Substitutions in a nanobody against an iron-molybdenum cofactor biosynthesis protein

The target was an iron-molybdenum cofactor biosynthesis protein from a candidate division WOR-3 bacterium, possibly a single domain of it.

Target sequence: MIKKIATASEDGKVLSSHFGRAKGFVIIEVENSEIKSISFVPNSEPCGNHECDEYHGEHHSRGSKHERILKNLEGVDIVIAGGMGGAIYEELKRAGKQVFITDQRDIMEAIKLLLEGKLDNLEELLH

Starting nanobody, numbered sequentially along the chain: QVQLVESGGGLVQAGDSLRLSCAASGRTSNTGFSGWFRQALGKEREFVAVIRWIDGGAYYTDSVKGRFTISRDNAKNTVYLQMNSLKPEDTAVYYCARALFLSSDDYDRPKFWDYWGQGTQVTVSS

In silico complex, binder last:
């Protein structure tokens, strides 16, 4: 069985506290507790001239932003982040994904803890 | 692929003890999670207990805490549920399950468990 893990990151190494606004996702494929691949997928959310969330006060942009995030994570089983909004957290869980909010900073350390079954989900880091 | 087979169910009287076993076959590892769920007639499947393979850390639903003990045997790829002080309310089909990854807030959500056994009936008469 292969599981796909997505982590939000700015540089491909450190977890982002801003899940929806991160520069991209590190995608890790795991089979039988072994890492099979690691790749970086740029966040495909277009910002154009608008620098993201302060202009998402426009009508219905929250639903459109969540739809884009869910599309970017299609096929992903597990999400690890340094933080995210409560609404997208619930949307991801409703979409059948497991979500770990962590105070770990290093992606590979977070993955190691996940593989050991020791990565905690810290809901107090939701915003 | 992993196959799980429960055994040890049966008919007992209130106050009795019973030990369930869940043998795993196929590709397994000493990581991940094993657990027990139960389903009483006319009710939804409910979480009973979980054990983390790497260190044996365990968690229980409140109604069985102090009476039930989950354990594992790495060499046999087997998980056990020791059920003491059984009550008629414990009557159910008991299912073992295994998950590769599991957050503590998802233990009681069957959809996050990857493999399931066929179930074994436990009936506790008064």
């Amino acid at each position: 069985m292969i599981k796909k893990i997505a982590t939000a990151s700015e540089d491909g190494k450190v977890l982002s506290s801003h899940f929806g606004r991160a520069k991209g996702f590190v995608i890790i494929e795991v089979e039988n507790s072994e890492i099979k691949s690691i790749s970086f997928v740029p966040n495909s959310e277009p910002c154009g001239n608008h620098e993201c969330d302060e202009y998402h006060g426009e009508h219905h942009s929250r639903g459109s932003k969540h739809e884009r995030i869910l599309k970017n994570l299609e096929g992903v089983d597990i999400v690890i982040a340094g933080g995210m909004g409560g609404a997208i957290y619930e949307e991801l869980k409703r979409a059948g994904k497991q979500v770990f909010i962590t105070d770990q900073r290093d992606i590979m350390e977070a993955i190691k803890l996940l593989l050991e079954g020791k990565l905690d989900n810290l809901e107090e880091l939701l915003h | 692929q992993v196959q799980l087979v429960e055994s040890g169910g049966g008919l007992v009287q209130a106050g009795d003890s019973l030990r369930l076993s869940c043998a795993a076959s196929g590709r397994t590892s000493n990581t991940g999670f094993s657990g027990w769920f139960r389903q009483a007639l006319g009710k939804e499947r409910e979480f009973v207990a979980v054990i983390r393979w790497i260190d044996g850390g365990a968690y229980y639903t409140d109604s069985v805490k102090g009476r039930f003990t989950i354990s594992r045997d790495n060499a046999k790829n087997t998980v056990y549920l020791q059920m003491n002080s059984l009550k008629p309310e414990d009557t159910a089909v008991y299912y073992c399950a295994r998950a590769l990854f599991l957050s503590s807030d998802d233990y009681d959500r069957p959809k996050f468990w990857d493999y399931w056994g066929q179930g074994t009936q436990v009936t506790v008469s008064s």

Every structure and binding outcome here was computed, and nothing was measured.

The first step combined S103N and D105S in the nanobody's CDR3 and gave a better predicted binder. N103 retained the serine's backbone hydrogen bond to target Q98 and its contact with target F100, while also reaching N121 and hydrogen bonding to the V99 backbone. S105 gave up the aspartate's hydrogen bonds to target Y89 and N121 and its salt bridge with K93, but no longer held a negative charge near E123. Either the added bonding or the relief of repulsion may have helped. Both substitutions were carried forward.

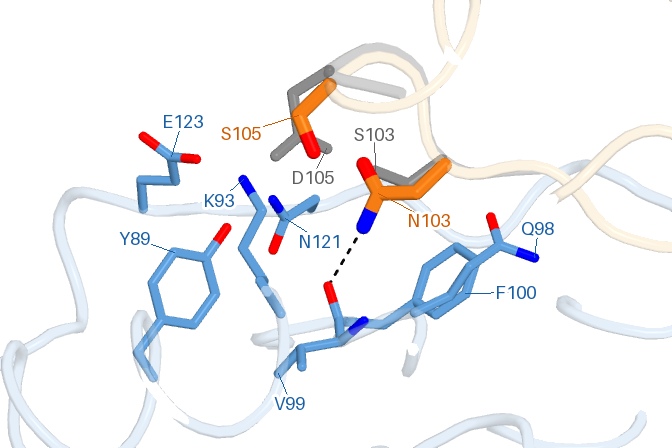
S103N and D105S near target K93, Q98, V99, F100, N121 and E123, with old side chains in gray, new ones in orange and target residues in blue. Each close-up shows one of several predicted models, with close polar atoms joined by dashes; a bond that most other predictions lack is treated as absent in the text.

With F33L in CDR1 and D114L in CDR3, the nanobody became a far poorer predicted binder than the best design so far. F33 had rested against target G117, while D114 had touched target M1 and formed a salt bridge with K3, which leucine cannot do. The variant could not be placed reliably on the target.

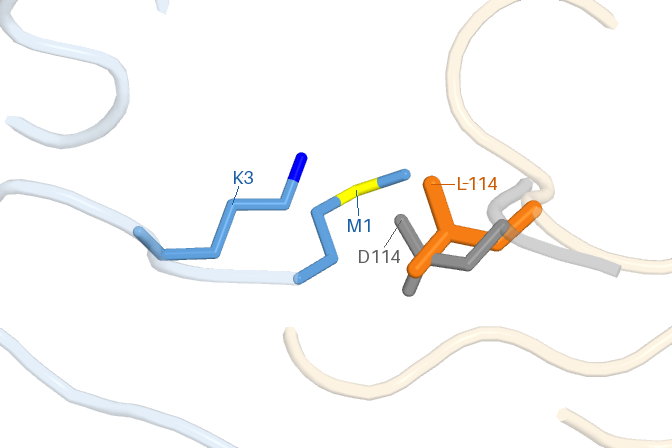
D114L beside target M1 and K3.

Pairing R52Y in CDR2 with D114M also produced a far poorer predicted binder, again with an uncertain placement. R52 had lain against target G117. Methionine, like leucine, offered no negative charge to target K3, a possible cause shared with the previous step.

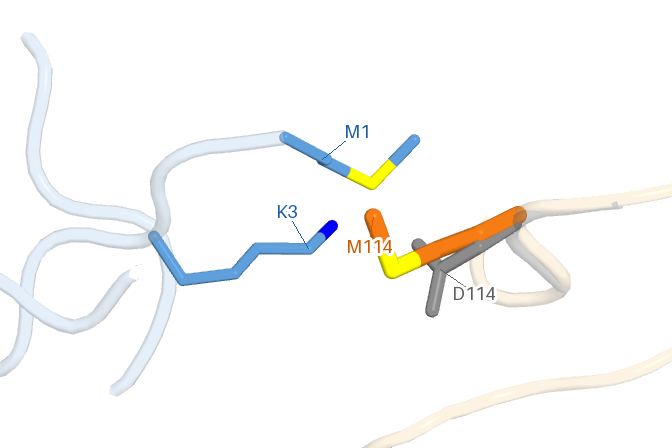
D114M near target M1 and K3, with the variant laid onto the earlier design's pose.

Next came F101I in CDR3 with D114L, and the result was a far poorer predicted binder. F101 had sat among target K3, V30, I78, L114 and L115, a largely hydrophobic patch suited to a broad ring. The smaller isoleucine kept the backbone hydrogen bond to target Q98 and gained contact with F100, but no longer reached K3 or V30. The leucine at 114 only grazed target M1 and lost the salt bridge, so either substitution could have been responsible.

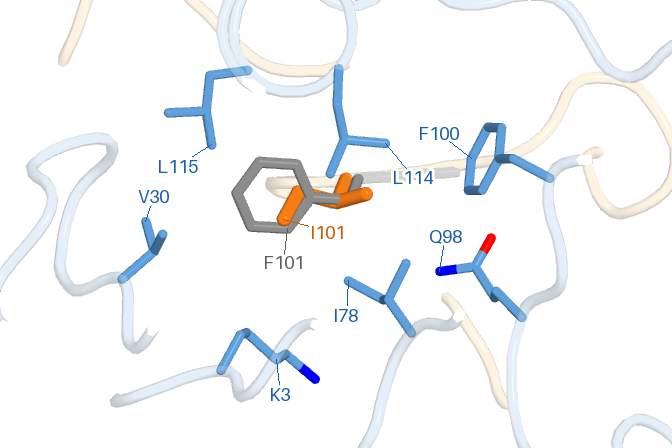
F101I among target K3, V30, I78, Q98, F100, L114 and L115.

I54V in CDR2 and L102G in CDR3 together made a far poorer predicted binder, for which no dependable pose emerged. I54 had leaned on target E116 and K118, whereas L102 had only brushed target Q98 and F100. Valine has a shorter reach, and glycine may have loosened the loop next to the nanobody's F101.

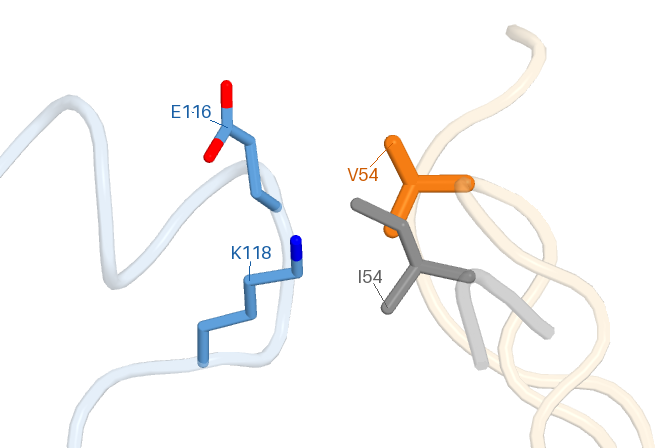
I54V near target E116 and K118.

The step with F33W and S105R yielded a poorer predicted binder. Tryptophan did not maintain the phenylalanine's contact with target G117. Arginine formed a salt bridge with target E123, which the serine had hardly approached, but the new charge pair did not make up for whatever the combination cost.

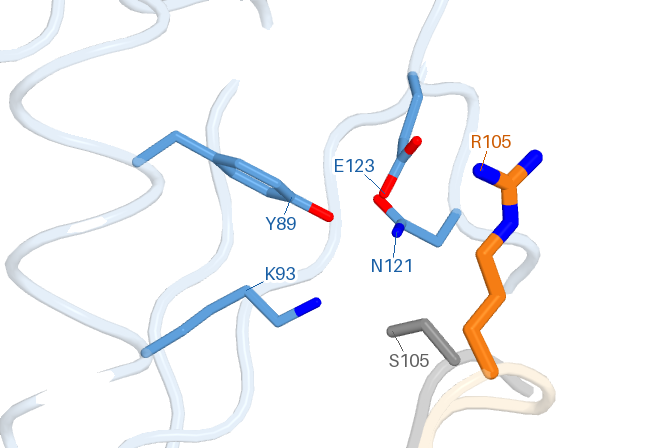
S105R near target Y89, K93, N121 and E123.

Combining N103S with F112Y, both in CDR3, left an about equally good predicted binder, and neither was kept. Serine still touched target F100 but lost the hydrogen bonds to Q98 and V99 and the contact with N121. F112 had covered target G96, K97 and Q98. Tyrosine stayed against the latter two and hydrogen bonded to the K97 backbone, perhaps offsetting the losses at 103.

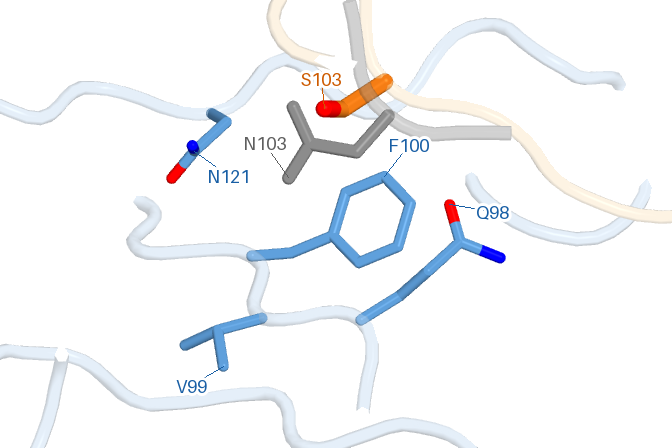
N103S beside target Q98, V99, F100 and N121.

When N103S was paired with F112N, the design was a poorer predicted binder than the best design so far. S103 retained its backbone bond to target Q98, and the nanobody's K111 gained a hydrogen bond to the target K93 backbone, but N112 touched only Q98. This variant differed from the previous one only at 112, suggesting that an aromatic ring covers this stretch of the target better than a small amide.

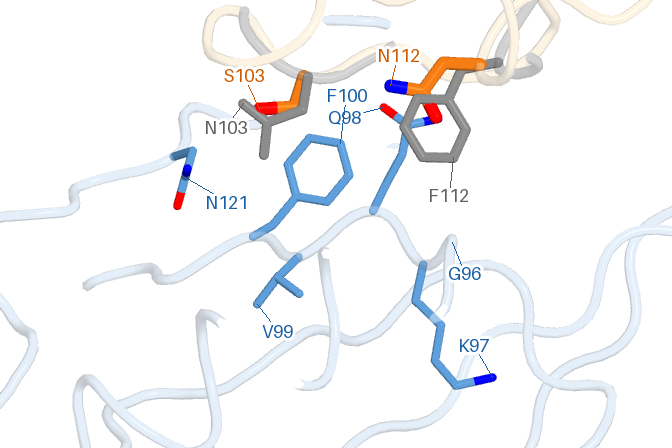
N103S and F112N along target G96, K97, Q98, V99, F100 and N121.

T31R in CDR1 and D106N in CDR3 gave a better predicted binder. The long arginine settled against target S33 and L115, which threonine had scarcely reached. N106 hydrogen bonded to target Q98, where the aspartate had made only glancing contact. The nanobody's R52 and D55 also met target K118 and its L100 met target S33, although F112 slipped off target K97. The gain could not be assigned to either substitution alone, and both were retained.

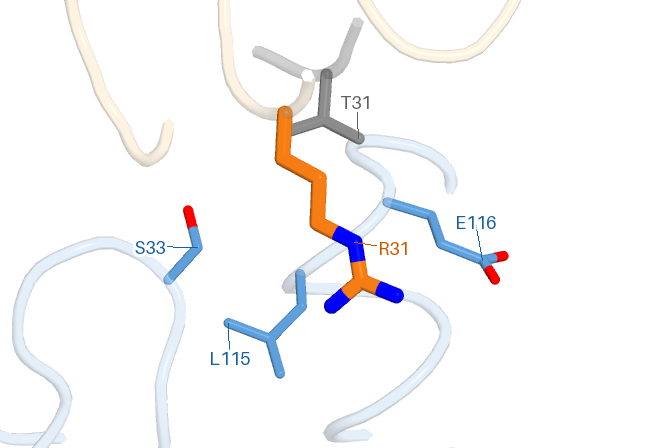
T31R near target S33, L115 and E116.

Introducing R27S in CDR1 with N106R made a far poorer predicted binder. Serine lost the arginine's contact with target N32, and the nanobody's L100 left target S33. R106 gave up the hydrogen bond to target Q98 and put a positive charge close to K93, which plausibly added repulsion.

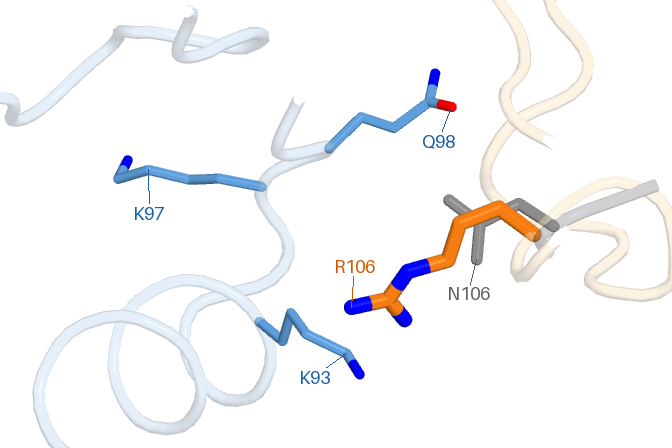
N106R near target K93, K97 and Q98.

A better predicted binder came from P110E and K111Q in CDR3, and both were carried forward. Neither proline nor glutamate at 110 made lasting contact with the target, and Q111 only skimmed target K93 and G96, much as lysine had skimmed G96. Elsewhere, the nanobody's S105 gained a hydrogen bond to target N121 and F112 returned to target K97, while D55 drew back from target K118 and R109 came near the like-charged target K93. Direct contacts did not explain the gain, which may have reflected a changed loop shape or a less positive loop beside the target's lysines.

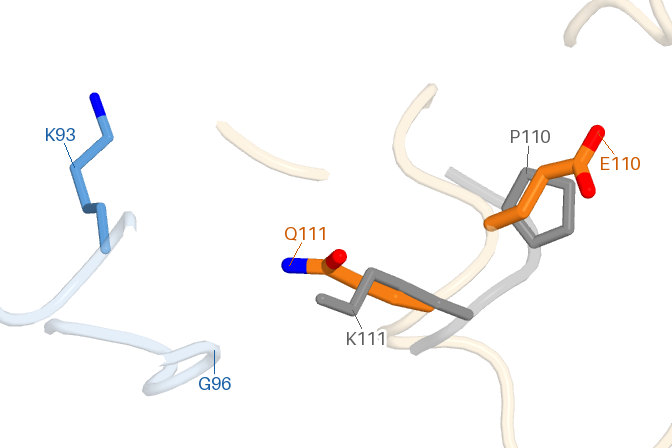
K111Q and P110E near target K93 and G96.

D55N in CDR2 with Y115R in CDR3 resulted in a far poorer predicted binder. N55 lost the aspartate's faint contact with target K118, and R115 lost the tyrosine's contact with target M1. The nanobody's S105 also lost its bond to target N121. Both substitutions made the nanobody more positive near target lysines, which may have been unfavorable.

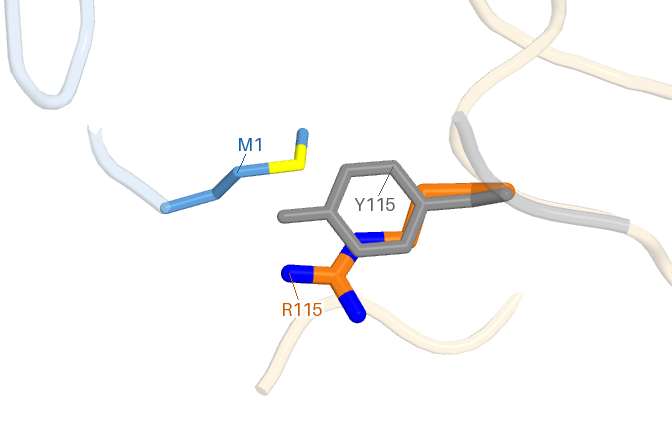
Y115R near target M1.

The variant carrying F33T and D114W was a far poorer predicted binder and had no trustworthy pose. Threonine removed the ring that had lain over target G117, and tryptophan replaced the charged partner of target K3 with uncharged bulk.

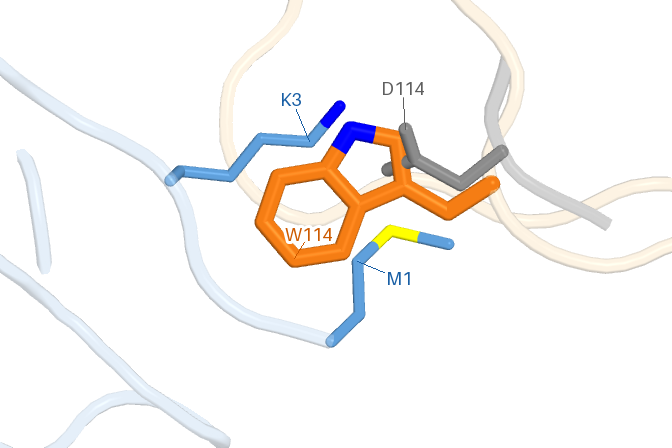
D114W beside target M1 and K3.

S29A in CDR1 with D114L likewise gave a far poorer predicted binder whose position was unresolved. Alanine lacked the hydroxyl of S29, which had hydrogen bonded to target S33. The repeated losses with different partners pointed to D114 and its salt bridge with target K3, although D114 was never changed alone.

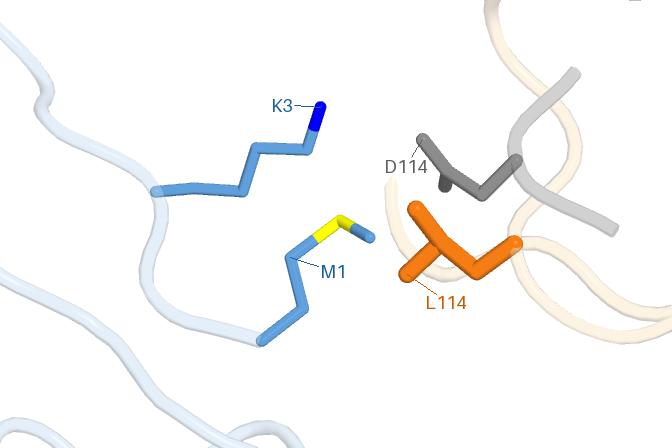
D114L next to target M1 and K3.

Making I54N and F112T together led to a far poorer predicted binder. N54 largely withdrew from target E116, and T112 touched Q98 but not G96 or K97. The nanobody's N103 and N106 also lost their hydrogen bonds to target Q98, hinting that the ring at 112 had helped seat the rest of CDR3.

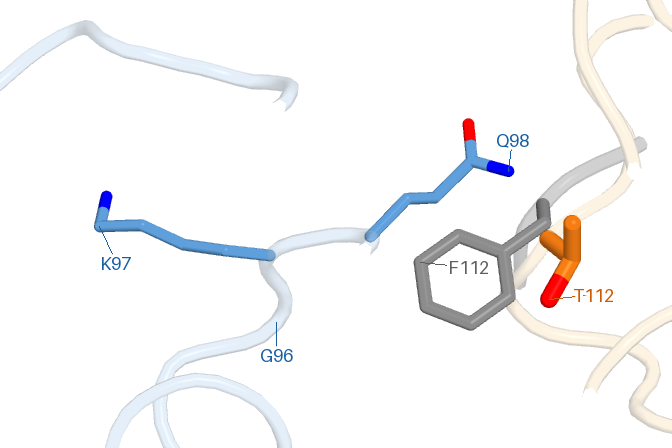
F112T beside target G96, K97 and Q98.

F112T with Y115R was also a far poorer predicted binder. Threonine kept only a trace of contact with target Q98, and arginine only a trace with target M1. The hydrogen bonds from N103 and N106 to target Q98 disappeared again, and the nanobody's F101 left target V30, consistent with a wider shift of the loop.

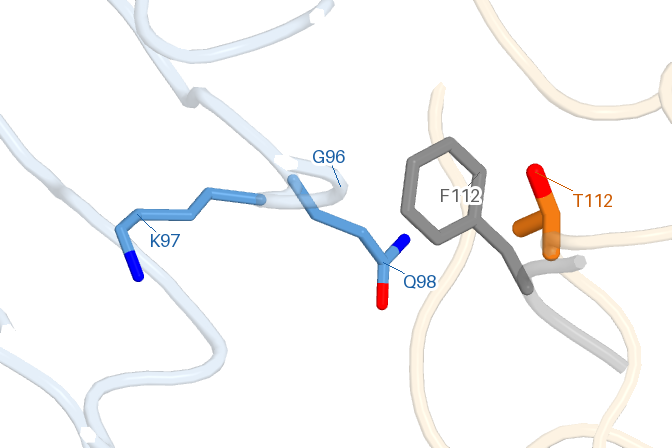
F112T near target G96, K97 and Q98.

Combining F33L and F112Y produced a far poorer predicted binder. Leucine did not hold the contact with target G117, tyrosine rested only on target Q98, and S105 lost its bond to target N121. Tyrosine had been tolerated in an earlier background, so F33L seemed the likelier cause, though this step did not isolate it.

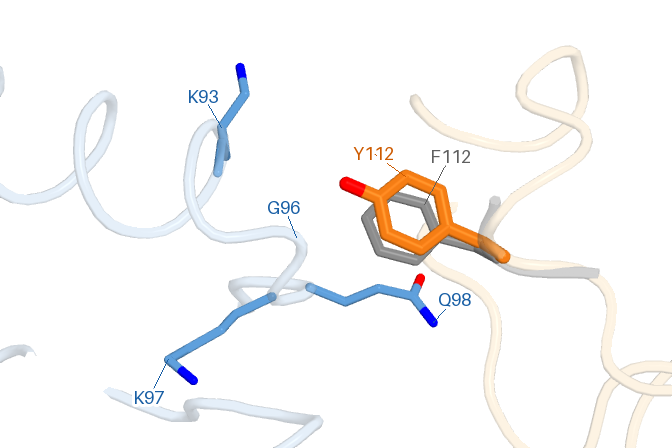
F112Y near target K93, G96, K97 and Q98.

The best design overall carried T31R, S103N, D105S, D106N, P110E and K111Q. It was a far better predicted binder than the starting nanobody, and its interface was modelled with confidence.

Final sequence: QVQLVESGGGLVQAGDSLRLSCAASGRTSNRGFSGWFRQALGKEREFVAVIRWIDGGAYYTDSVKGRFTISRDNAKNTVYLQMNSLKPEDTAVYYCARALFLNSSNYDREQFWDYWGQGTQVTVSS

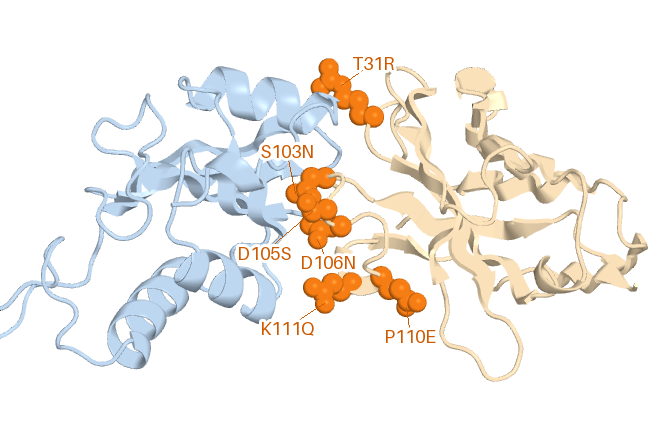
The whole final complex, with the target in pale blue, the nanobody in pale orange and side chains that differ from the start as orange spheres.

The predictions favored an interface carried mainly by CDR3, though the paired substitutions left individual contributions uncertain. The preferred nanobody had a phenylalanine at 101 in the hydrophobic patch of target V30, I78, L114 and L115, an aromatic ring at 112 across target G96 to Q98, an aspartate at 114 paired with target K3, and a tyrosine at 115 against target M1. Neutral polar side chains at 103, 105 and 106 suited hydrogen bonding to target Q98, V99 and N121. Outside CDR3, the predictions favored keeping F33 and R52 against target G117, I54 against target E116 and S29 bonded to target S33. They disfavored designs that removed the charge at 114, put a small polar residue at 112, replaced F33, or placed arginine at 105, 106 or 115.